# Mutating a minibinder against a Bradyrhizobium glycosyltransferase-family protein

The target is a glycosyltransferase family 28 N-terminal domain-containing protein from Bradyrhizobium, and the sequence used may be a single domain of it. Its site spans helices, strands and loops, with hydrophobic patches bordered by charged residues.

Target sequence: MSYNFLLASWGTLGNLSPLLTAARRLHRNGHHIRVMADPAMRAEVEASGFAFVAWRRAPTGKAADPVDVSDVKDFLRQAVFDPAALYAADVRDEIGRMPTDCGFHGS

Starting 80-residue minibinder: SSDEQARKIRKIIKKSGEMEEIKSKFSAIESAIEELARSISKDDPLVFATYLIFLAGDDEEVIDEIVEKIEKKAAEEAAQ

The predicted pose of the binder on its target:
């Protein structure tokens, strides 16, 4: 059975290489992949052969490198947990944009 | 690269002993987004497992296990 997956890389978290590894495995298994990530990742995602969708409301851009767990918690709170509704809104917009009738001409 | 910062974050989380608390918060958010997505479209399953992929990092064997879980979850939701 072939499915359409939307794989998301949380805003300023990065993590693109492992996400693309998962995307390649799903694609090899016959699935269709879209990657949702920071706008700065578009070129690398498209060069890997996947459709790209940028976060629009959710936070993006690079944060300062953390040095301890307190920094990491602050970063995750600001970049992931507090803006969770913004990520949800961006996902809702993308899912609503790709109606069943038009799935083959997606972004 | 963007992956280097993620790698640093992952290392700090693992050393801190706070992995399960952080994992629980990620899981709750991802489940809520998946539930919202299902309410909008039921034609294709949406599986939002990016936290697990983040934790796997460069471990391709763990990524393979996550891919299998994603496919199984998608098949189960498509059968509803």
């Amino acid at each position: 059975m072939s499915y359409n997956f939307l794989l998301a890389s949380w805003g300023t978290l990065g993590n693109l290489s492992p996400l693309l590894t998962a995307a390649r495995r799903l694609h090899r298994n016959g699935h269709h992949i879209r990657v949702m990530a920071d706008p700065a990742m578009r070129a690398e995602v498209e060069a890997s052969g996947f459709a790209f969708v940028a976060w629009r409301r959710a936070p993006t851009g690079k944060a300062a490198d953390p040095v301890d767990v307190s920094d990491v918690k602050d970063f995750l709170r600001q970049a992931v947990f507090d803006p969770a509704a913004l990520y949800a809104a961006d996902v809702r917009d993308e899912i609503g944009r790709m109606p069943t009738d038009c799935g083959f001409h997606g972004s | 690269s963007s992956d280097e910062q993620a790698r640093k974050i992952r290392k700090i989380i693992k050393k801190s002993g706070e992995m399960e608390e952080i994992k629980s918060k990620f899981s709750a958010i991802e489940s809520a987004i998946e539930e919202l997505a299902r309410s909008i479209s039921k034609d294709d399953p949406l599986v939002f497992a990016t936290y697990l992929i983040f934790l796997a990092g460069d471990d391709e064997e763990v990524i393979d296990e996550i891919v299998e879980k994603i496919e199984k979850k998608a098949a189960e939701e498509a059968a509803q």

Each round mutated the template, meaning the best design up to that point, and was compared with it. All structures and binding effects here are computed estimates, which experiments would have to confirm.

## Round 1: I9M + E30Y

The binder's I9, in helix 1, packed against target P66, V72 and F75, while E30, in helix 2, hydrogen-bonded to target W10. The double mutant ranked far worse. The binder shifted, M9 moved to target V69 and D71, and Y30 found no lasting partner. Either mutation could have unseated it.

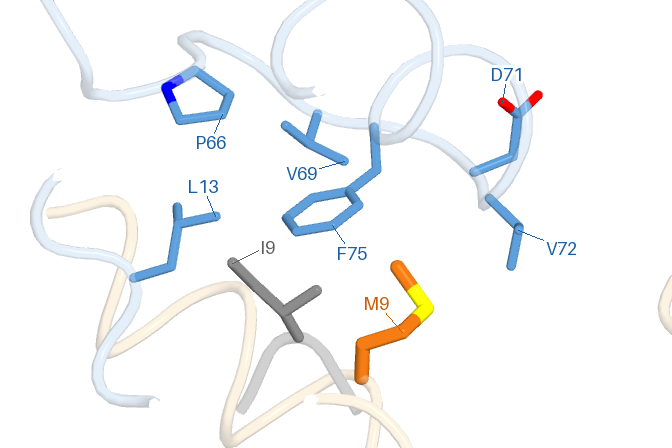
I9M near target P66, V69, D71, V72 and F75, with the old side chain gray, the new one orange and target residues blue. In every panel, a dashed line is a polar contact in that particular model; the text goes by what most predictions agree on, which may be fewer bonds.

## Round 2: I29V + D44L

I29, in binder helix 2, lay against target W10, V80, F81 and A84, and the loop residue D44 hydrogen-bonded to target N4. The ranking was essentially unchanged, so the template stayed. V29 kept W10 and A84, while L44 only grazed N4. The lost contacts appeared dispensable in this design.

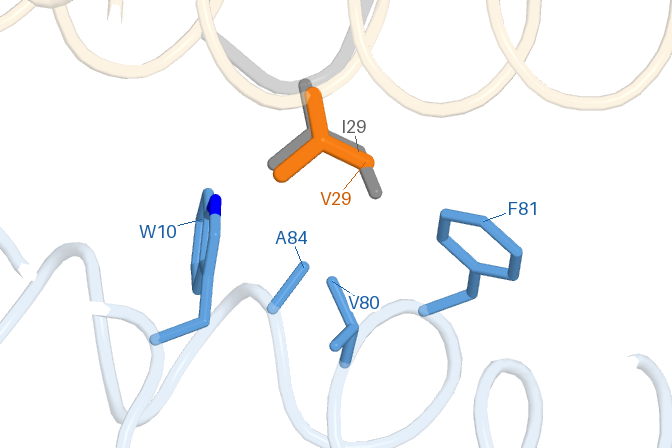
I29V beside target W10, V80, F81 and A84.

## Round 3: E60I

In binder helix 4, E60 formed a salt bridge with target R25. The mutant scored level with the template and was not kept. I60 made no stable contact, but the binder's D64 also paired with R25, which may have made E60 redundant.

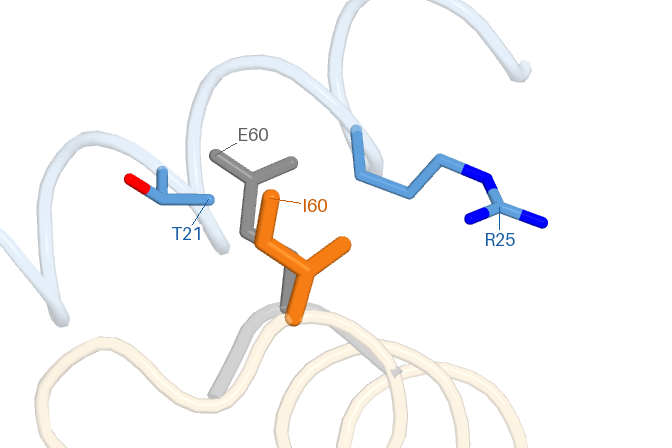
E60I with target T21 and R25.

## Round 4: R10D

R10, on the binder's first helix, hydrogen-bonded to target N15. Aspartate here scored below the template. D10 had no consistent target contact. Round 2 had lost the same bond without harm, so the charge reversal or the shorter side chain may have mattered more than the bond itself.

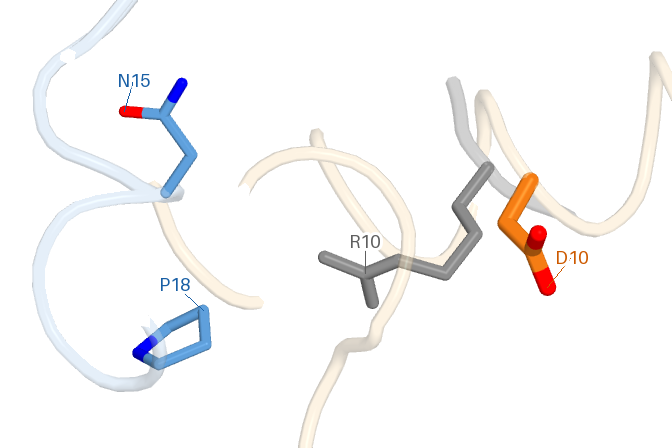
R10D near target N15 and P18.

## Round 5: E30L

The binder's E30 both rested on target W10 and hydrogen-bonded to it. Changing it alone gave a design that ranked worse. L30 did not hold on to W10, just as Y30 had not. A carboxylate can accept a hydrogen bond from the indole NH, which probably suited this spot better than hydrophobic bulk.

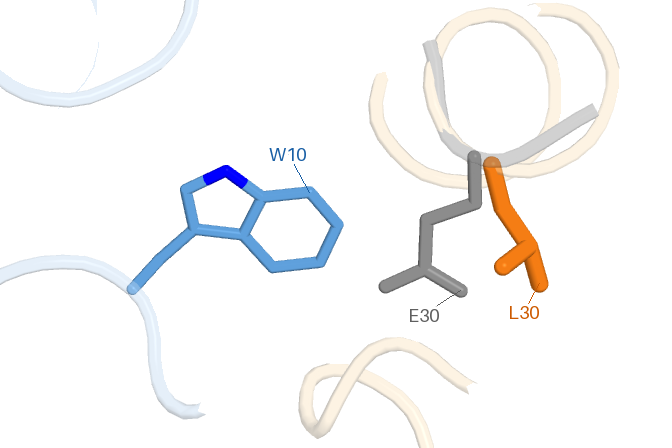
E30L next to target W10.

## Round 6: G57M + E71Y

G57, in a binder loop, only brushed target P18. E71, in helix 4, lay against target L26 and hydrogen-bonded to N29 and H31. This pair scored far below the template. No reliable binding arrangement was predicted, leaving no contacts to interpret. Losing either glycine's flexibility or glutamate's hydrogen bonds could have been responsible.

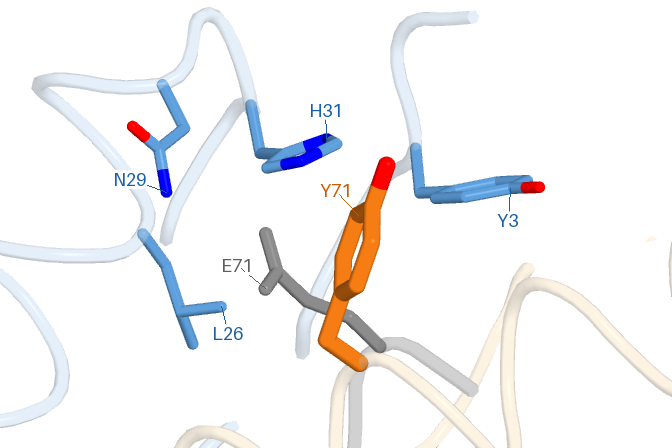
E71Y with target Y3, L26, N29 and H31.

## Round 7: I13L + G57I

The binder's I13, in helix 1, touched target V72, and G57 sat at the edge of target P18. The result ranked far worse. L13 still met V72 and I57 skimmed N15 and P18, but binder E30 lost its bond to target W10. Both pairs that replaced G57 fared badly, hinting that the loop needed glycine, though it was never changed alone.

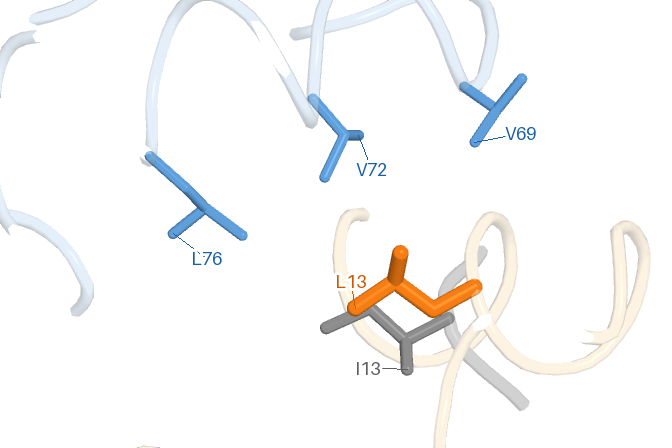
I13L among target V69, V72 and L76.

## Round 8: A37L + A74V

A37, in binder helix 2, made slight contact with target I95, while A74, in helix 4, packed against target Y3 and F5. The larger side chains scored below the template. L37 reached V91 and R92, and V74 kept both aromatic partners. However, binder I33 lost target V91 and E30 lost its bond to target W10, suggesting that added bulk disturbed neighboring contacts.

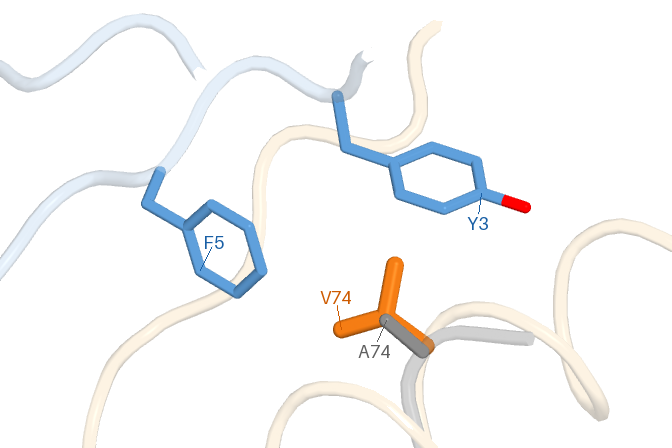
A74V against target Y3 and F5.

## Round 9: P45H

P45, in the loop after binder helix 2, touched target Y3. Histidine ranked better, and this design became the template. H45 packed against Y3 and F5 and made backbone hydrogen bonds with target N4 and L6. Nearby, binder V47 paired with the backbone of target L6, and D44 gained a salt bridge to target R34. Proline lacks a backbone NH, so replacing it probably helped the loop lie along the target's strand, with the ring adding packing.

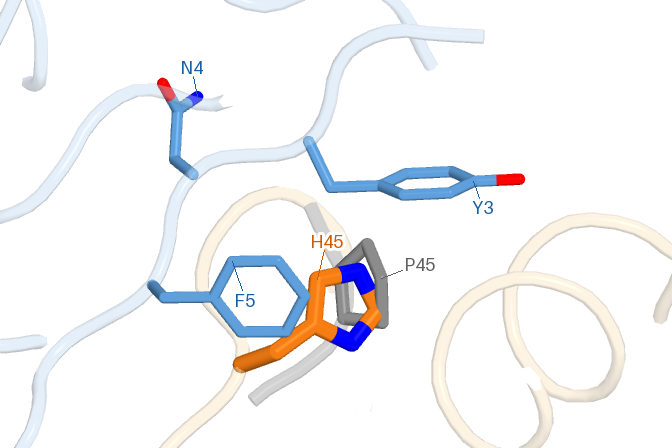
P45H alongside target Y3, N4 and F5.

## Round 10: H45F + A49S

The binder's H45 held target Y3, F5 and the strand backbone, while A49, in the same loop, scarcely reached target A8. The score hardly moved, and the template was retained. F45 reproduced histidine's contacts, suggesting that another aromatic ring could serve. S49 added hydrogen bonds to the A8 backbone, with no net gain for the pair.

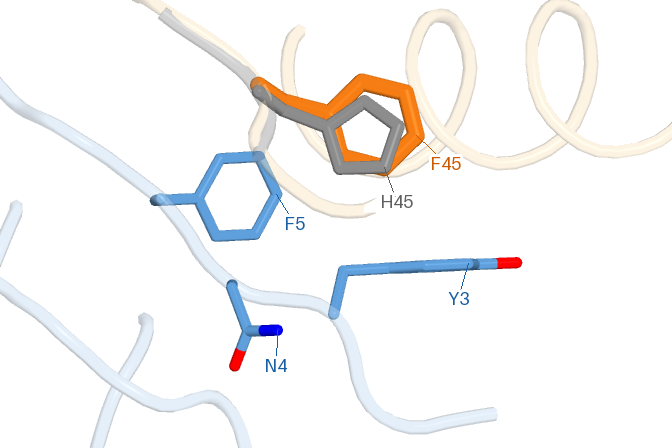
H45F beside target Y3, N4 and F5.

## Round 11: D3E + F48P

D3, in binder helix 1, hydrogen-bonded to the backbone of target L16 and S17. The loop residue F48 packed against target A8, W10 and W55. The pair ranked about the same as the template and was set aside. E3 moved to N15 and P48 kept only W10, so the large ring at 48 seemed unnecessary.

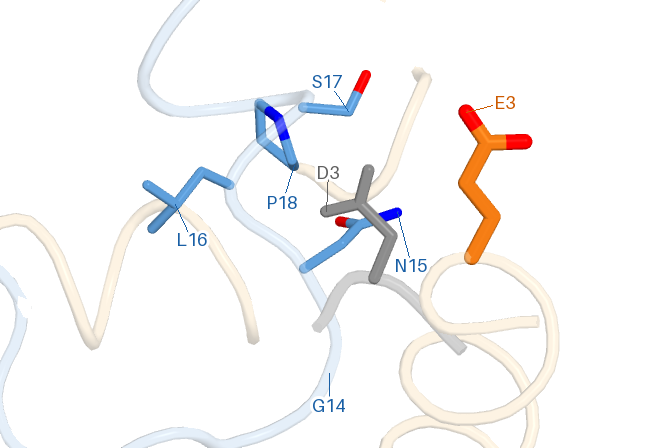
D3E near target G14, N15, L16, S17 and P18.

## Round 12: Q5S + F48G

In binder helix 1, Q5 hydrogen-bonded to the backbone of target A63, while F48 lay against target A8, W10 and W55. This design scored above the template, and both mutations were carried forward. S5 bonded to the A64 backbone, and G48 had no persistent contact. Binder S2 and D3 gained hydrogen bonds to target G14 and N15, respectively. Smaller side chains may have let the helix and loop settle, but neither mutation was tested alone.

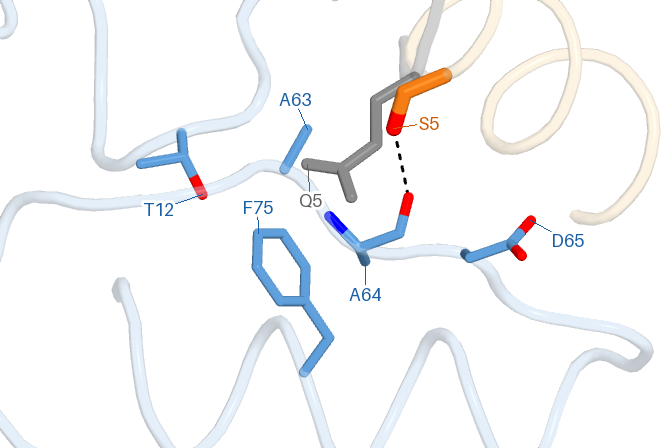
Q5S with target T12, A63, A64, D65 and F75.

## Round 13: F54Q

F54, in binder helix 3, packed against target L13. With glutamine there, the design ranked worse. Q54 still touched L13 and added hydrogen bonds to target S9 and the W10 backbone. Those bonds probably did not repay the cost of putting a polar amide in place of a hydrophobic ring.

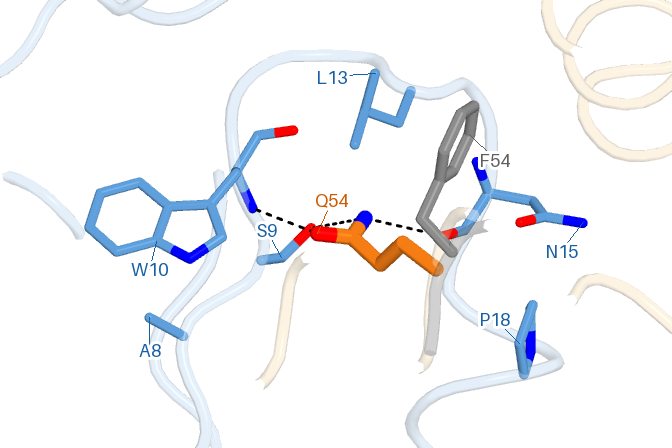
F54Q among target A8, S9, W10, L13, N15 and P18.

## Round 14: E21S + F26N

Both positions lay in binder helix 2, where E21 formed a salt bridge with target K73 and F26 nestled among target W10, L76, V80 and F81. The mutant scored far below the template. Neither new residue kept a steady contact, and the binder shifted. Asparagine was probably too small and polar for that hydrophobic patch, although the lost salt bridge may have contributed.

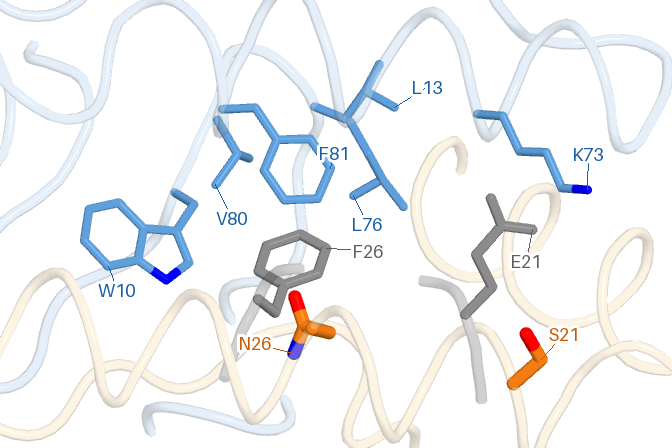
E21S + F26N with target W10, L13, K73, L76, V80 and F81.

## Round 15: F26L

Here only the binder's F26 changed, at its site among target W10, L76, V80 and F81. Leucine ranked worse than phenylalanine. L26 retained only F81, and binder E21 lost its salt bridge to target K73. Hydrophobicity alone was apparently insufficient, with the broad ring needed to span the patch.

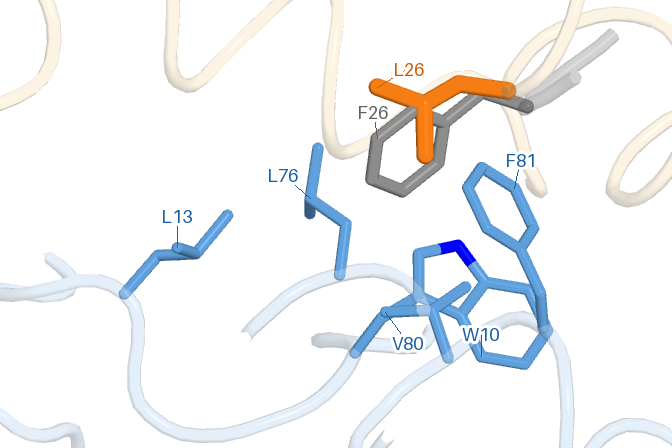
F26L facing target W10, L13, L76, V80 and F81.

## Round 16: A74S

The binder's A74 sat against target Y3 and F5. Serine scored on a par with alanine and was not adopted. S74 kept both contacts, suggesting that a small side chain fitted here even with a hydroxyl.

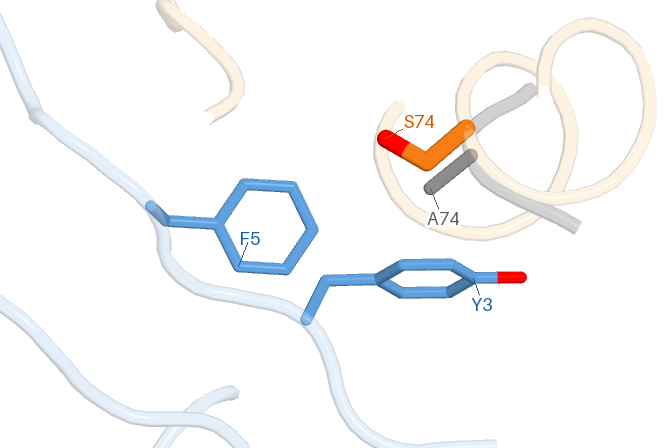
A74S next to target Y3 and F5.

## Round 17: H45T

H45 on the binder packed against target Y3 and F5 and paired with the backbone of N4 and L6. The threonine variant scored below the template. T45 touched only F5 and lost the backbone bonds. Since threonine also has a backbone NH, removing proline was evidently not enough. The ring shared by histidine and phenylalanine probably held the loop in place.

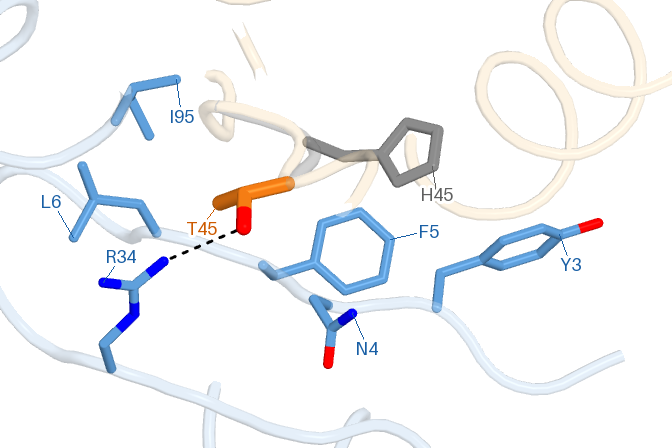
H45T with target Y3, N4, F5, L6, R34 and I95.

## The resulting design

The best design was the round 12 template, carrying Q5S + P45H + F48G. It ranked far better than the starting binder, and its interface was predicted with confidence.

Final sequence: SSDESARKIRKIIKKSGEMEEIKSKFSAIESAIEELARSISKDDHLVGATYLIFLAGDDEEVIDEIVEKIEKKAAEEAAQ

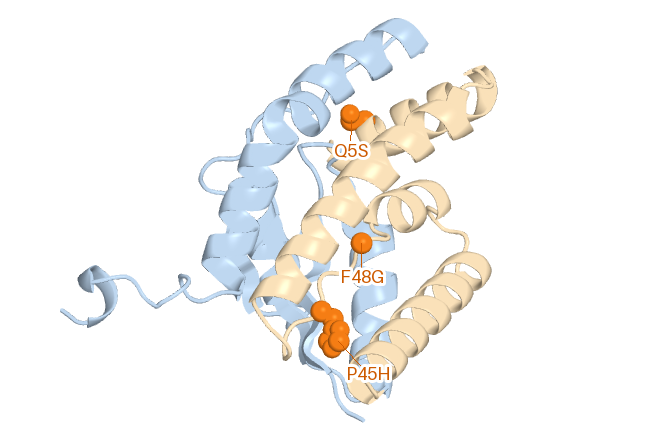
The final complex, with the target pale blue, the binder pale orange and the side chains that differ from the start as orange spheres.

## What this target wants

The predictions favored a binder that covered the target's hydrophobic patches and paired with its strand. They favored phenylalanine at binder position 26, spanning target W10, L76, V80 and F81, and at 54, against target L13. Glutamate was preferred at 30 for target W10, and arginine over aspartate at 10, near target N15. At 45, an aromatic ring against target Y3 and F5 accompanied backbone pairing with N4 and L6.

Serine at binder position 5 and glycine at 48 were favored as a pair, while 60 tolerated isoleucine and 74 serine. Binder I9, I13, G57 and E71 are sensible to keep, although they were changed only in pairs.

The predictions argued against shrinking the rings at 26, 45 or 54, and against adding bulk at 37 and 74 together. Extra hydrogen bonds alone did not ensure better predicted binding, particularly when they came at the expense of a hydrophobic side chain.